Biochemist: The target is a mycobacterial MPT63-like domain-containing protein, with this sequence: MLATVAGAGCASVSDRPESSVIATTGIPVVTTAAPPTAQAEPLGATIQATIDSWAEGGQISGTAAYTVDNLRPITATNSYTEVTGTLYAVDVMVQAQTGVTTVHPWHFALRTANGTNLTPDLSAVDNGLPATDLPQGQKVSGPVAVDVPPGETIAEVVLTNGLGGTQLGRWIVG

The starting nanobody, numbered sequentially along its chain, is: DVQLVESGGGLVQPGGSLRLSCAASESIAGIKYLAWYRQGPGEQRELVAVISDTGITAYADSVKGRFTISRDNAKNMVYLLMSNLRPEDTAVYYCNRNRNSPWGQGTQVTVSS

Predicted structure:
Amino acid sequence: MLATVAGAGCASVSDRPESSVIATTGIPVVTTAAPPTAQAEPLGATIQATIDSWAEGGQISGTAAYTVDNLRPITATNSYTEVTGTLYAVDVMVQAQTGVTTVHPWHFALRTANGTNLTPDLSAVDNGLPATDLPQGQKVSGPVAVDVPPGETIAEVVLTNGLGGTQLGRWIVG
Amino acid sequence: DVQLVESGGGLVQPGGSLRLSCAASESIAGIKYLAWYRQGPGEQRELVAVISDTGITAYADSVKGRFTISRDNAKNMVYLLMSNLRPEDTAVYYCNRNRNSPWGQGTQVTVSS
Repeated sequence: MLATVAGAGCASVSDRPESSVIATTGIPVVTTAAPPTAQAEPLGATIQATIDSWAEGGQISGTAAYTVDNLRPITATNSYTEVTGTLYAVDVMVQAQTGVTTVHPWHFALRTANGTNLTPDLSAVDNGLPATDLPQGQKVSGPVAVDVPPGETIAEVVLTNGLGGTQLGRWIVG
Repeated sequence: DVQLVESGGGLVQPGGSLRLSCAASESIAGIKYLAWYRQGPGEQRELVAVISDTGITAYADSVKGRFTISRDNAKNMVYLLMSNLRPEDTAVYYCNRNRNSPWGQGTQVTVSS
């Protein structure tokens, strides 16, 4: 039994989407600008976005061109990765344009048709998208892998400004 | 398998600072990513910070600018320096190489006046 049968009046459980509430409540408001409209493009397209990150020397910011393509199932490349569903990968290329762009697999998520953002499994592939501070004019590429639960359908790849941060771009699967 | 043991938690007032430590049972030099997670009361475990074997970090938006993850491969240690702590940072903090690896007991951080 859901011991919360007295949960009649737990309106918050039914009124709030699982992922969107958590993402917004954890973010301090550091800018007065309206939230940027998340750019939506088909897989294979290029989206420009600015990433802010923190390093030992302080805040780093850079604008880059992001290309995401080739959503596919894969097999984990190491023996300690436990996959509970089906492991999927997308290919990511990042071309730094201005400033220094921190590239990190956790800036990407696979979003299910039900609206859940699935966080990448950083250990599933040995030669995945590297974590690096990418100088202006340079590029880097690699796959980003996500364990997708049984029965889930992937609708989008999402670029965020940090873990669970502002959504900066979307690539529609289809 | 490497074992990771968390320590350094405690009770702290809002605005305070605390440094968490994660001691590994064997070399971490070959571990590409090490991360801190946390689980607050009644909440799911969430990612807080990650550091790569070359020192590249990423942070949850809720902790950017306040928390610093670091690693010392020579000492087999991972650290989380937490500053300007808020009541919503109250959680059990865990260190792990990925969410599918065995979890340690964690270390409790309580931010309360």

Structural biologist: All the structures and binding outcomes here are computed predictions, and none has been measured.

Biochemist: What happens with S52N and I56V together in the nanobody's CDR2?

Structural biologist: Ser52 grazes the target's Ala131, while Ile56 packs against Ala131 and Thr132. The pair is predicted to weaken binding greatly. No reliable pose emerges, and neither change can be singled out, so the starting design remains our reference, the best so far.

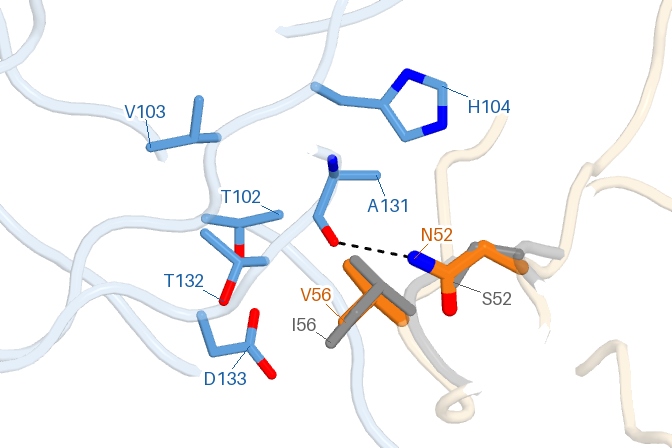
S52N and I56V near the target's His104, Ala131 and Thr132, with old side chains gray, new ones orange and target residues blue. Only one of the repeated predictions is pictured each time, with dashes for its possible hydrogen bonds; a bond that most other predictions lack is treated as absent in the text.

Biochemist: And Y59T, also in CDR2?

Structural biologist: Tyr59 rests on the target's Trp54 and forms a backbone-to-backbone hydrogen bond with its Leu163. Predicted binding is essentially unchanged, and the reference stays. Threonine loses the Trp54 contact but keeps the bond, suggesting that the main chain matters more here than the ring.

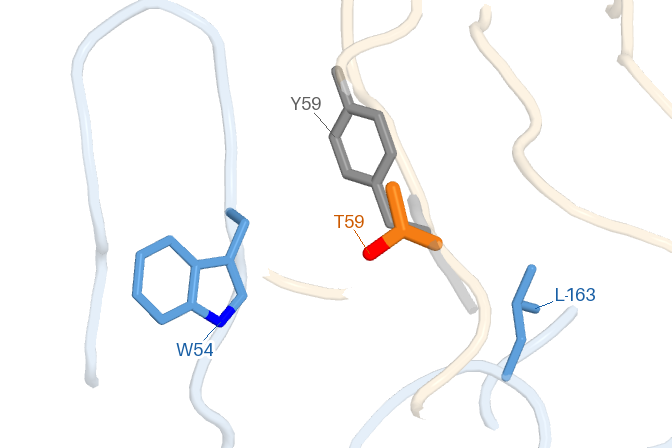
Y59T with the target's Trp54 and Leu163.

Biochemist: How does I56L fare by itself?

Structural biologist: It replaces the isoleucine lying against the target's Ala131 and Thr132, and is predicted to weaken binding sharply. The variant cannot be placed with confidence. Leucine is the same size but branches farther from the backbone, so shape may matter.

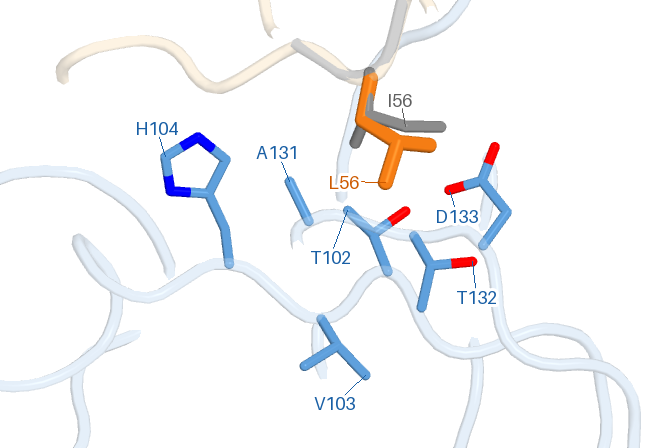
I56L laid onto the earlier design's pose, near the target's His104, Ala131 and Thr132.

Biochemist: What about Y33I in CDR1?

Structural biologist: Tyr33 lies against the target's Leu122 and Ala131. The change is expected to weaken binding severely, and leaves no trustworthy pose. Perhaps, in this setting, the shorter isoleucine cannot cover the surface that the ring does.

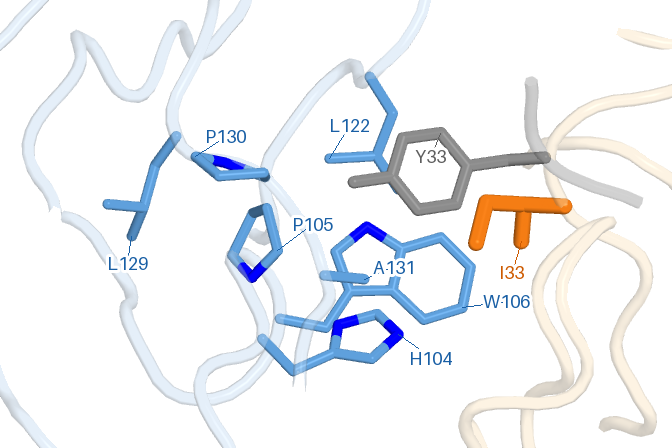
Y33I with the target's Trp106, Leu122 and Ala131.

Biochemist: What does I56M do?

Structural biologist: Again it removes the isoleucine that meets the target's Ala131 and Thr132. The prediction is much weaker binding, with no dependable pose. Methionine is hydrophobic but unbranched and flexible, so a greasy side chain alone seems insufficient.

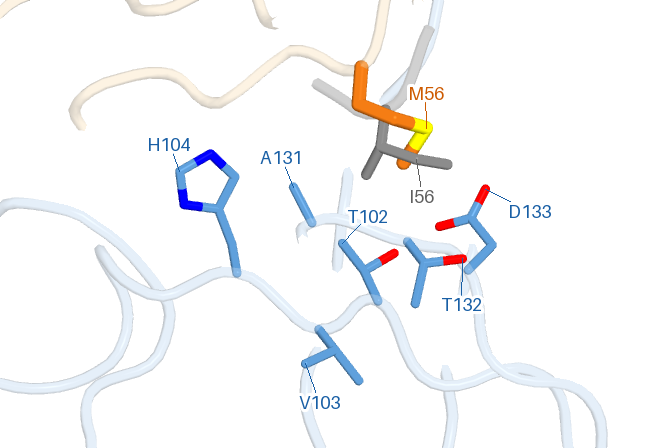
I56M with the target's His104, Ala131 and Thr132.

Biochemist: Suppose K32R in CDR1 comes with A58E in CDR2?

Structural biologist: Lys32 brushes the target's Asp126, and Ala58 sits against its His104. Together the changes are predicted to weaken binding. Arg32 hydrogen-bonds to the Asp126 backbone, while Glu58 meets His104 and Trp106 and bonds to His107. But the nanobody's Tyr59 loses its backbone bond to the target's Leu163. Glutamate may crowd the site, though the two effects cannot be separated.

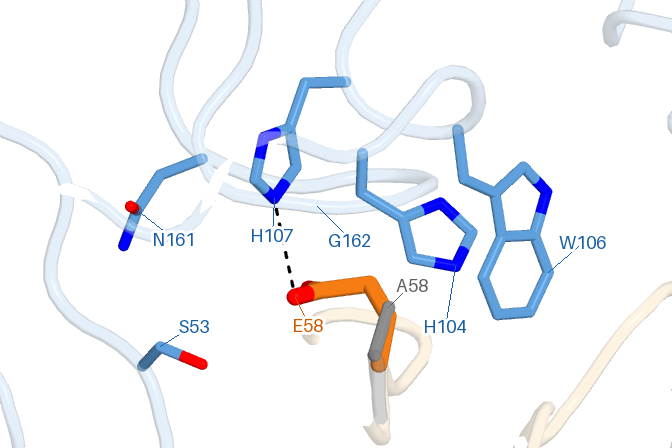
A58E with the target's His104, Trp106 and His107.

Biochemist: How about N100Y in CDR3?

Structural biologist: Asn100 touches the target's Glu82 and hydrogen-bonds to its backbone. The change is predicted to strengthen binding, and this variant becomes the reference. Tyr100 makes no consistent target contact, and a few contacts elsewhere disappear, so the modelled interface doesn't explain the gain.

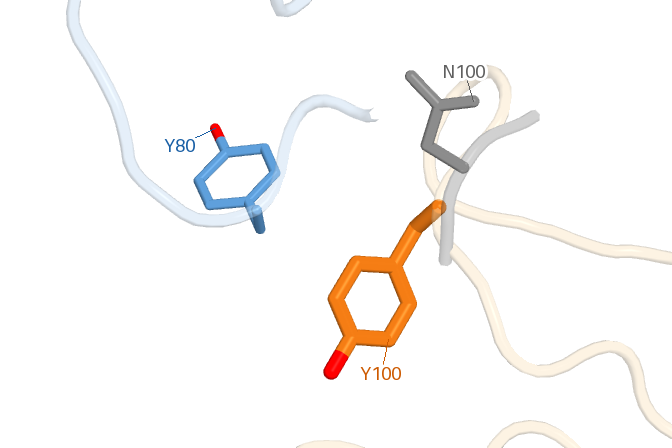
N100Y near the target's Tyr80, with the old binder laid onto the new pose.

Biochemist: With Tyr100 in place, what does N98L do in the same loop?

Structural biologist: In this reference, Asn98 rests against the target's Leu122. Binding is predicted to weaken. Leucine still meets Leu122, but the nanobody shifts: its Arg99 gains a salt bridge to the target's Asp121, while its Tyr33 and Val50 leave the target's His104. Those losses may outweigh the gain.

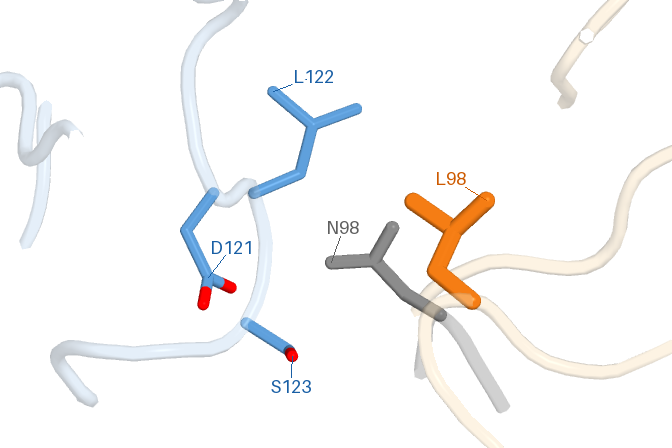
N98L with the target's Asp121, Leu122 and Ser123.

Biochemist: And S101G, farther along CDR3?

Structural biologist: Ser101 has no lasting contact with the target. Glycine is predicted to strengthen binding, so it joins Tyr100 in the reference. It makes no steady contact either, but the nanobody's Arg99 now meets the target's Asp121, Tyr100 reaches its Thr81, and Lys32 bonds to its Asp126 backbone. Glycine's backbone freedom may let the loop settle against the target.

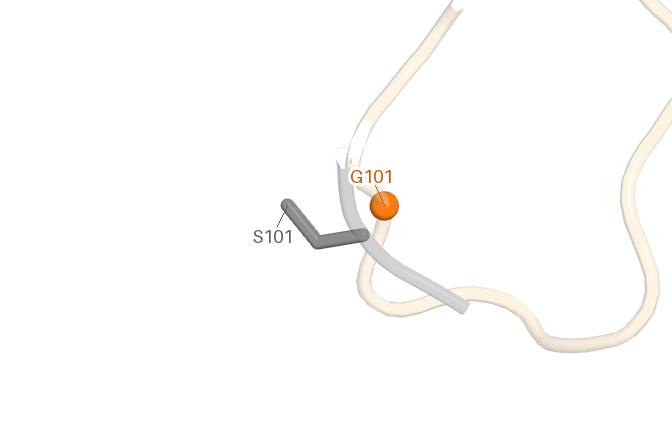
S101G, with the old binder laid onto the new pose and no target residue close enough to draw.

Biochemist: What is the effect of A58D?

Structural biologist: Ala58 now nestles against the target's His104 and Trp106. Aspartate is predicted to weaken binding greatly. It retains only His104, the pose moves, and the nanobody's Tyr100 loses the target's Thr81, Glu82 and Asp121. A larger, charged group probably fits poorly against those rings.

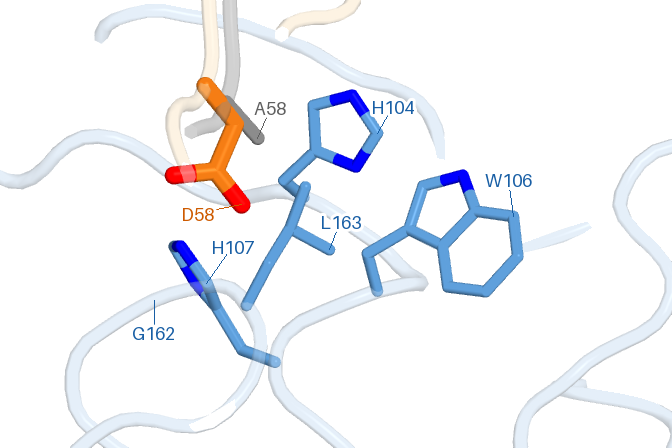
A58D with the target's His104, Trp106 and Leu163.

Biochemist: What if we consider Y100R?

Structural biologist: In the current reference, Tyr100 packs against the target's Thr81, Glu82 and Asp121, and hydrogen-bonds to Asp121. Arginine is expected to weaken binding drastically. Despite the nearby acids, it finds no stable partner. This patch seems to suit a ring with a hydroxyl better than a flexible positive charge.

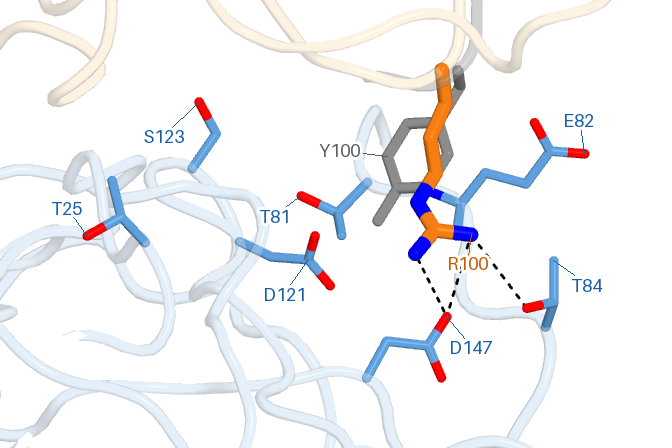
Y100R with the target's Thr81, Glu82 and Asp121.

Biochemist: Back in CDR2, what about T57P?

Structural biologist: Thr57 only skims the target's Trp54, Thr102 and His104 at this stage. Proline is predicted to strengthen binding and is carried into the reference. The pose shifts, and Pro57 merely grazes His104, so direct contacts don't account for it. Proline may stiffen the backbone between the nanobody's Ile56 and Ala58.

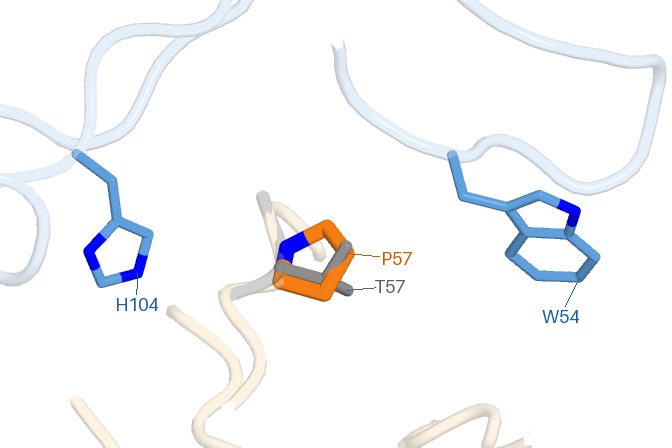
T57P with the target's Trp54 and His104.

Biochemist: How does A58L do beside that proline?

Structural biologist: Ala58 still sits against the target's His104 and Trp106. Leucine is predicted to weaken binding substantially. It touches both and adds His107 and Leu163, but the nanobody moves, its Tyr33 leaving the target's His104 and its Asp61 leaving Gly165. Taken with aspartate and glutamate, this suggests there is little room here, whatever the charge.

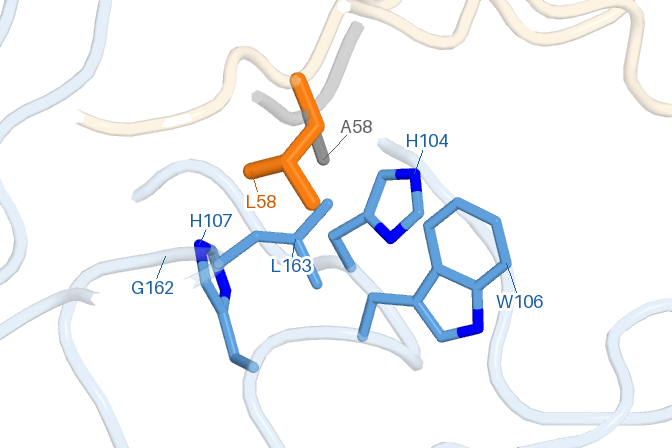
A58L with the target's His104, Trp106, His107 and Leu163.

Biochemist: And R99K in CDR3?

Structural biologist: Arg99 lies against the target's Asp121. Binding is predicted to stay about level, so the reference keeps arginine. Lysine forms a salt bridge with Asp121, and either long, positive side chain appears to serve.

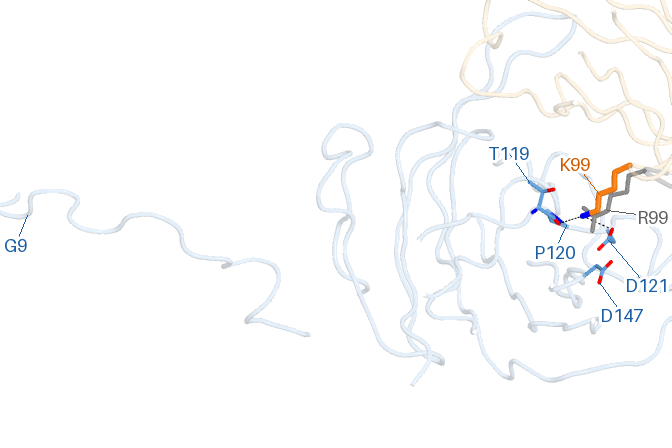
R99K with the target's Asp121 and Asp147.

Biochemist: What does Y33I do on the present reference?

Structural biologist: Tyr33 now spans the target's His104, Leu122 and Ala131. The change is predicted to weaken binding. Isoleucine keeps only Leu122, and the pose shifts. The nanobody gains some contacts, including a bond from Thr54 to the target's Ala131 backbone, but its Asp61 loses the target's Leu163 and Gly165. The smaller side chain, unaided, seems not to replace the ring.

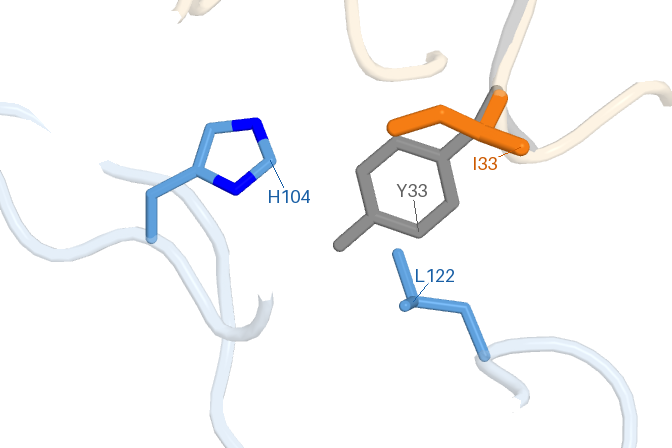
Y33I near the target's His104 and Leu122, with the old binder laid onto the new pose.

Biochemist: And I56L on this same reference?

Structural biologist: Here Ile56 packs against the target's Ala131, Thr132 and Asp133. A large weakening of binding is predicted. Leucine trades Asp133 for Thr102 as the nanobody shifts. Every replacement at this position has fared poorly, which suggests a need for isoleucine's particular shape.

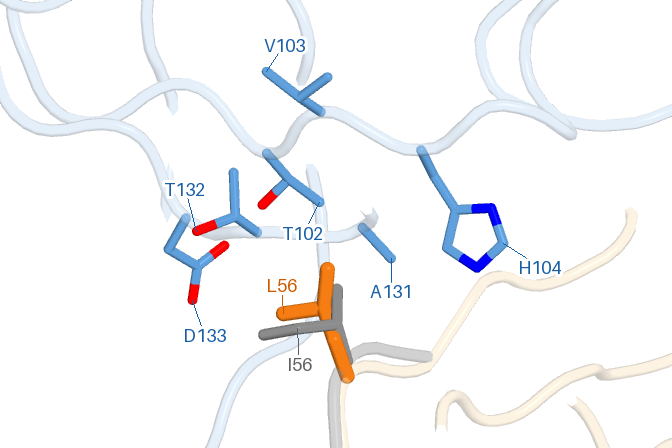
I56L with the target's Thr102, Ala131, Thr132 and Asp133.

Biochemist: What about R99N?

Structural biologist: It removes the arginine resting on the target's Asp121, and is predicted to weaken binding. Asparagine hardly reaches that residue, and the nanobody's Tyr100 loses the target's Thr81, Glu82 and Asp121. Since lysine is tolerated, length, positive charge or both probably help hold the loop there.

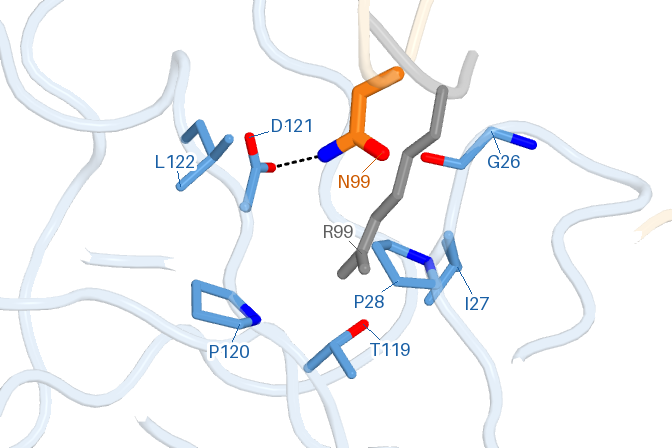
R99N with the target's Pro120, Asp121 and Leu122.

Biochemist: What happens when Y33I is combined with N98P?

Structural biologist: Tyr33 covers the target's His104, Leu122 and Ala131, while Asn98 just brushes its Ser123. The pair is predicted to strengthen binding and becomes the reference. In a shifted pose, Ile33 and Pro98 both pack against the target's Trp106, with Ile33 also on Leu122. The nanobody's Ile56 gains a backbone hydrogen bond to the target's His104, although its Asp61 again loses the target's Leu163 and Gly165.

Y33I alone is unfavorable on the same background, so proline makes the difference, perhaps by shaping CDR3 and completing a hydrophobic patch against Trp106. Whether it would help without Ile33 is unknown.

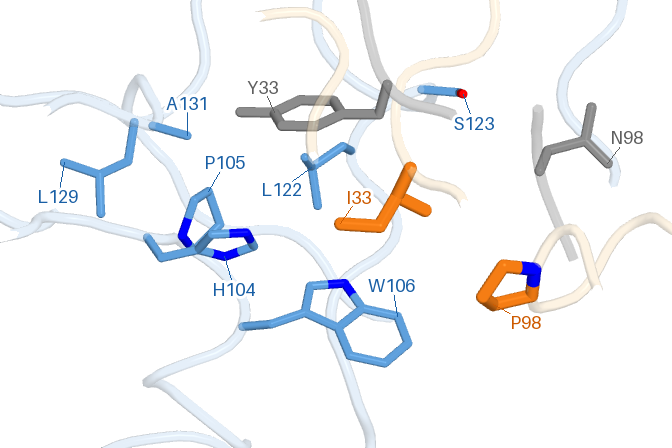
Y33I and N98P with the target's His104, Trp106, Leu122 and Ser123.

Biochemist: Which design is best overall?

Structural biologist: That one, carrying Y33I, T57P, N98P, N100Y and S101G. It is predicted to bind far more strongly than the starting nanobody, and its interface is modelled with confidence. Its sequence is: DVQLVESGGGLVQPGGSLRLSCAASESIAGIKILAWYRQGPGEQRELVAVISDTGIPAYADSVKGRFTISRDNAKNMVYLLMSNLRPEDTAVYYCNRPRYGPWGQGTQVTVSS

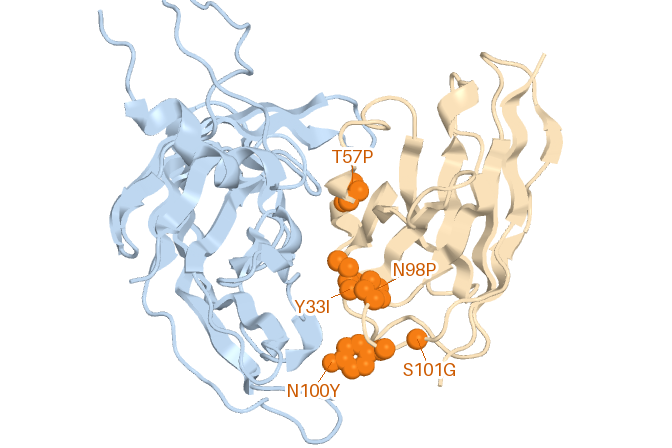
The final complex, with the target pale blue, the binder pale orange and side chains that differ from the start as orange spheres.

Biochemist: So what does this target want from a binder?

Structural biologist: The predictions favor hydrophobic cover for the target's Trp106, Leu122 and Leu163, supplied between them by the nanobody's Ile33, Leu47, Val50 and Pro98. In CDR2, they favor isoleucine at 56 against the target's His104, Ala131 and Thr132, proline at 57, and a small alanine at 58. Position 59 bonds to the target's Leu163 through its backbone and accepts threonine as well as tyrosine.

For the target's acidic patch of Glu82, Asp121 and Asp147, they favor a long, positive side chain at nanobody position 99, where the final arginine forms salt bridges to both aspartates. Beside it they favor tyrosine at 100 and a flexible glycine at 101.

They argue against leucine or methionine at 56, larger or acidic residues at 58, leucine at 98, asparagine at 99 and arginine at 100. At 33, they favor keeping tyrosine unless isoleucine comes with proline at 98.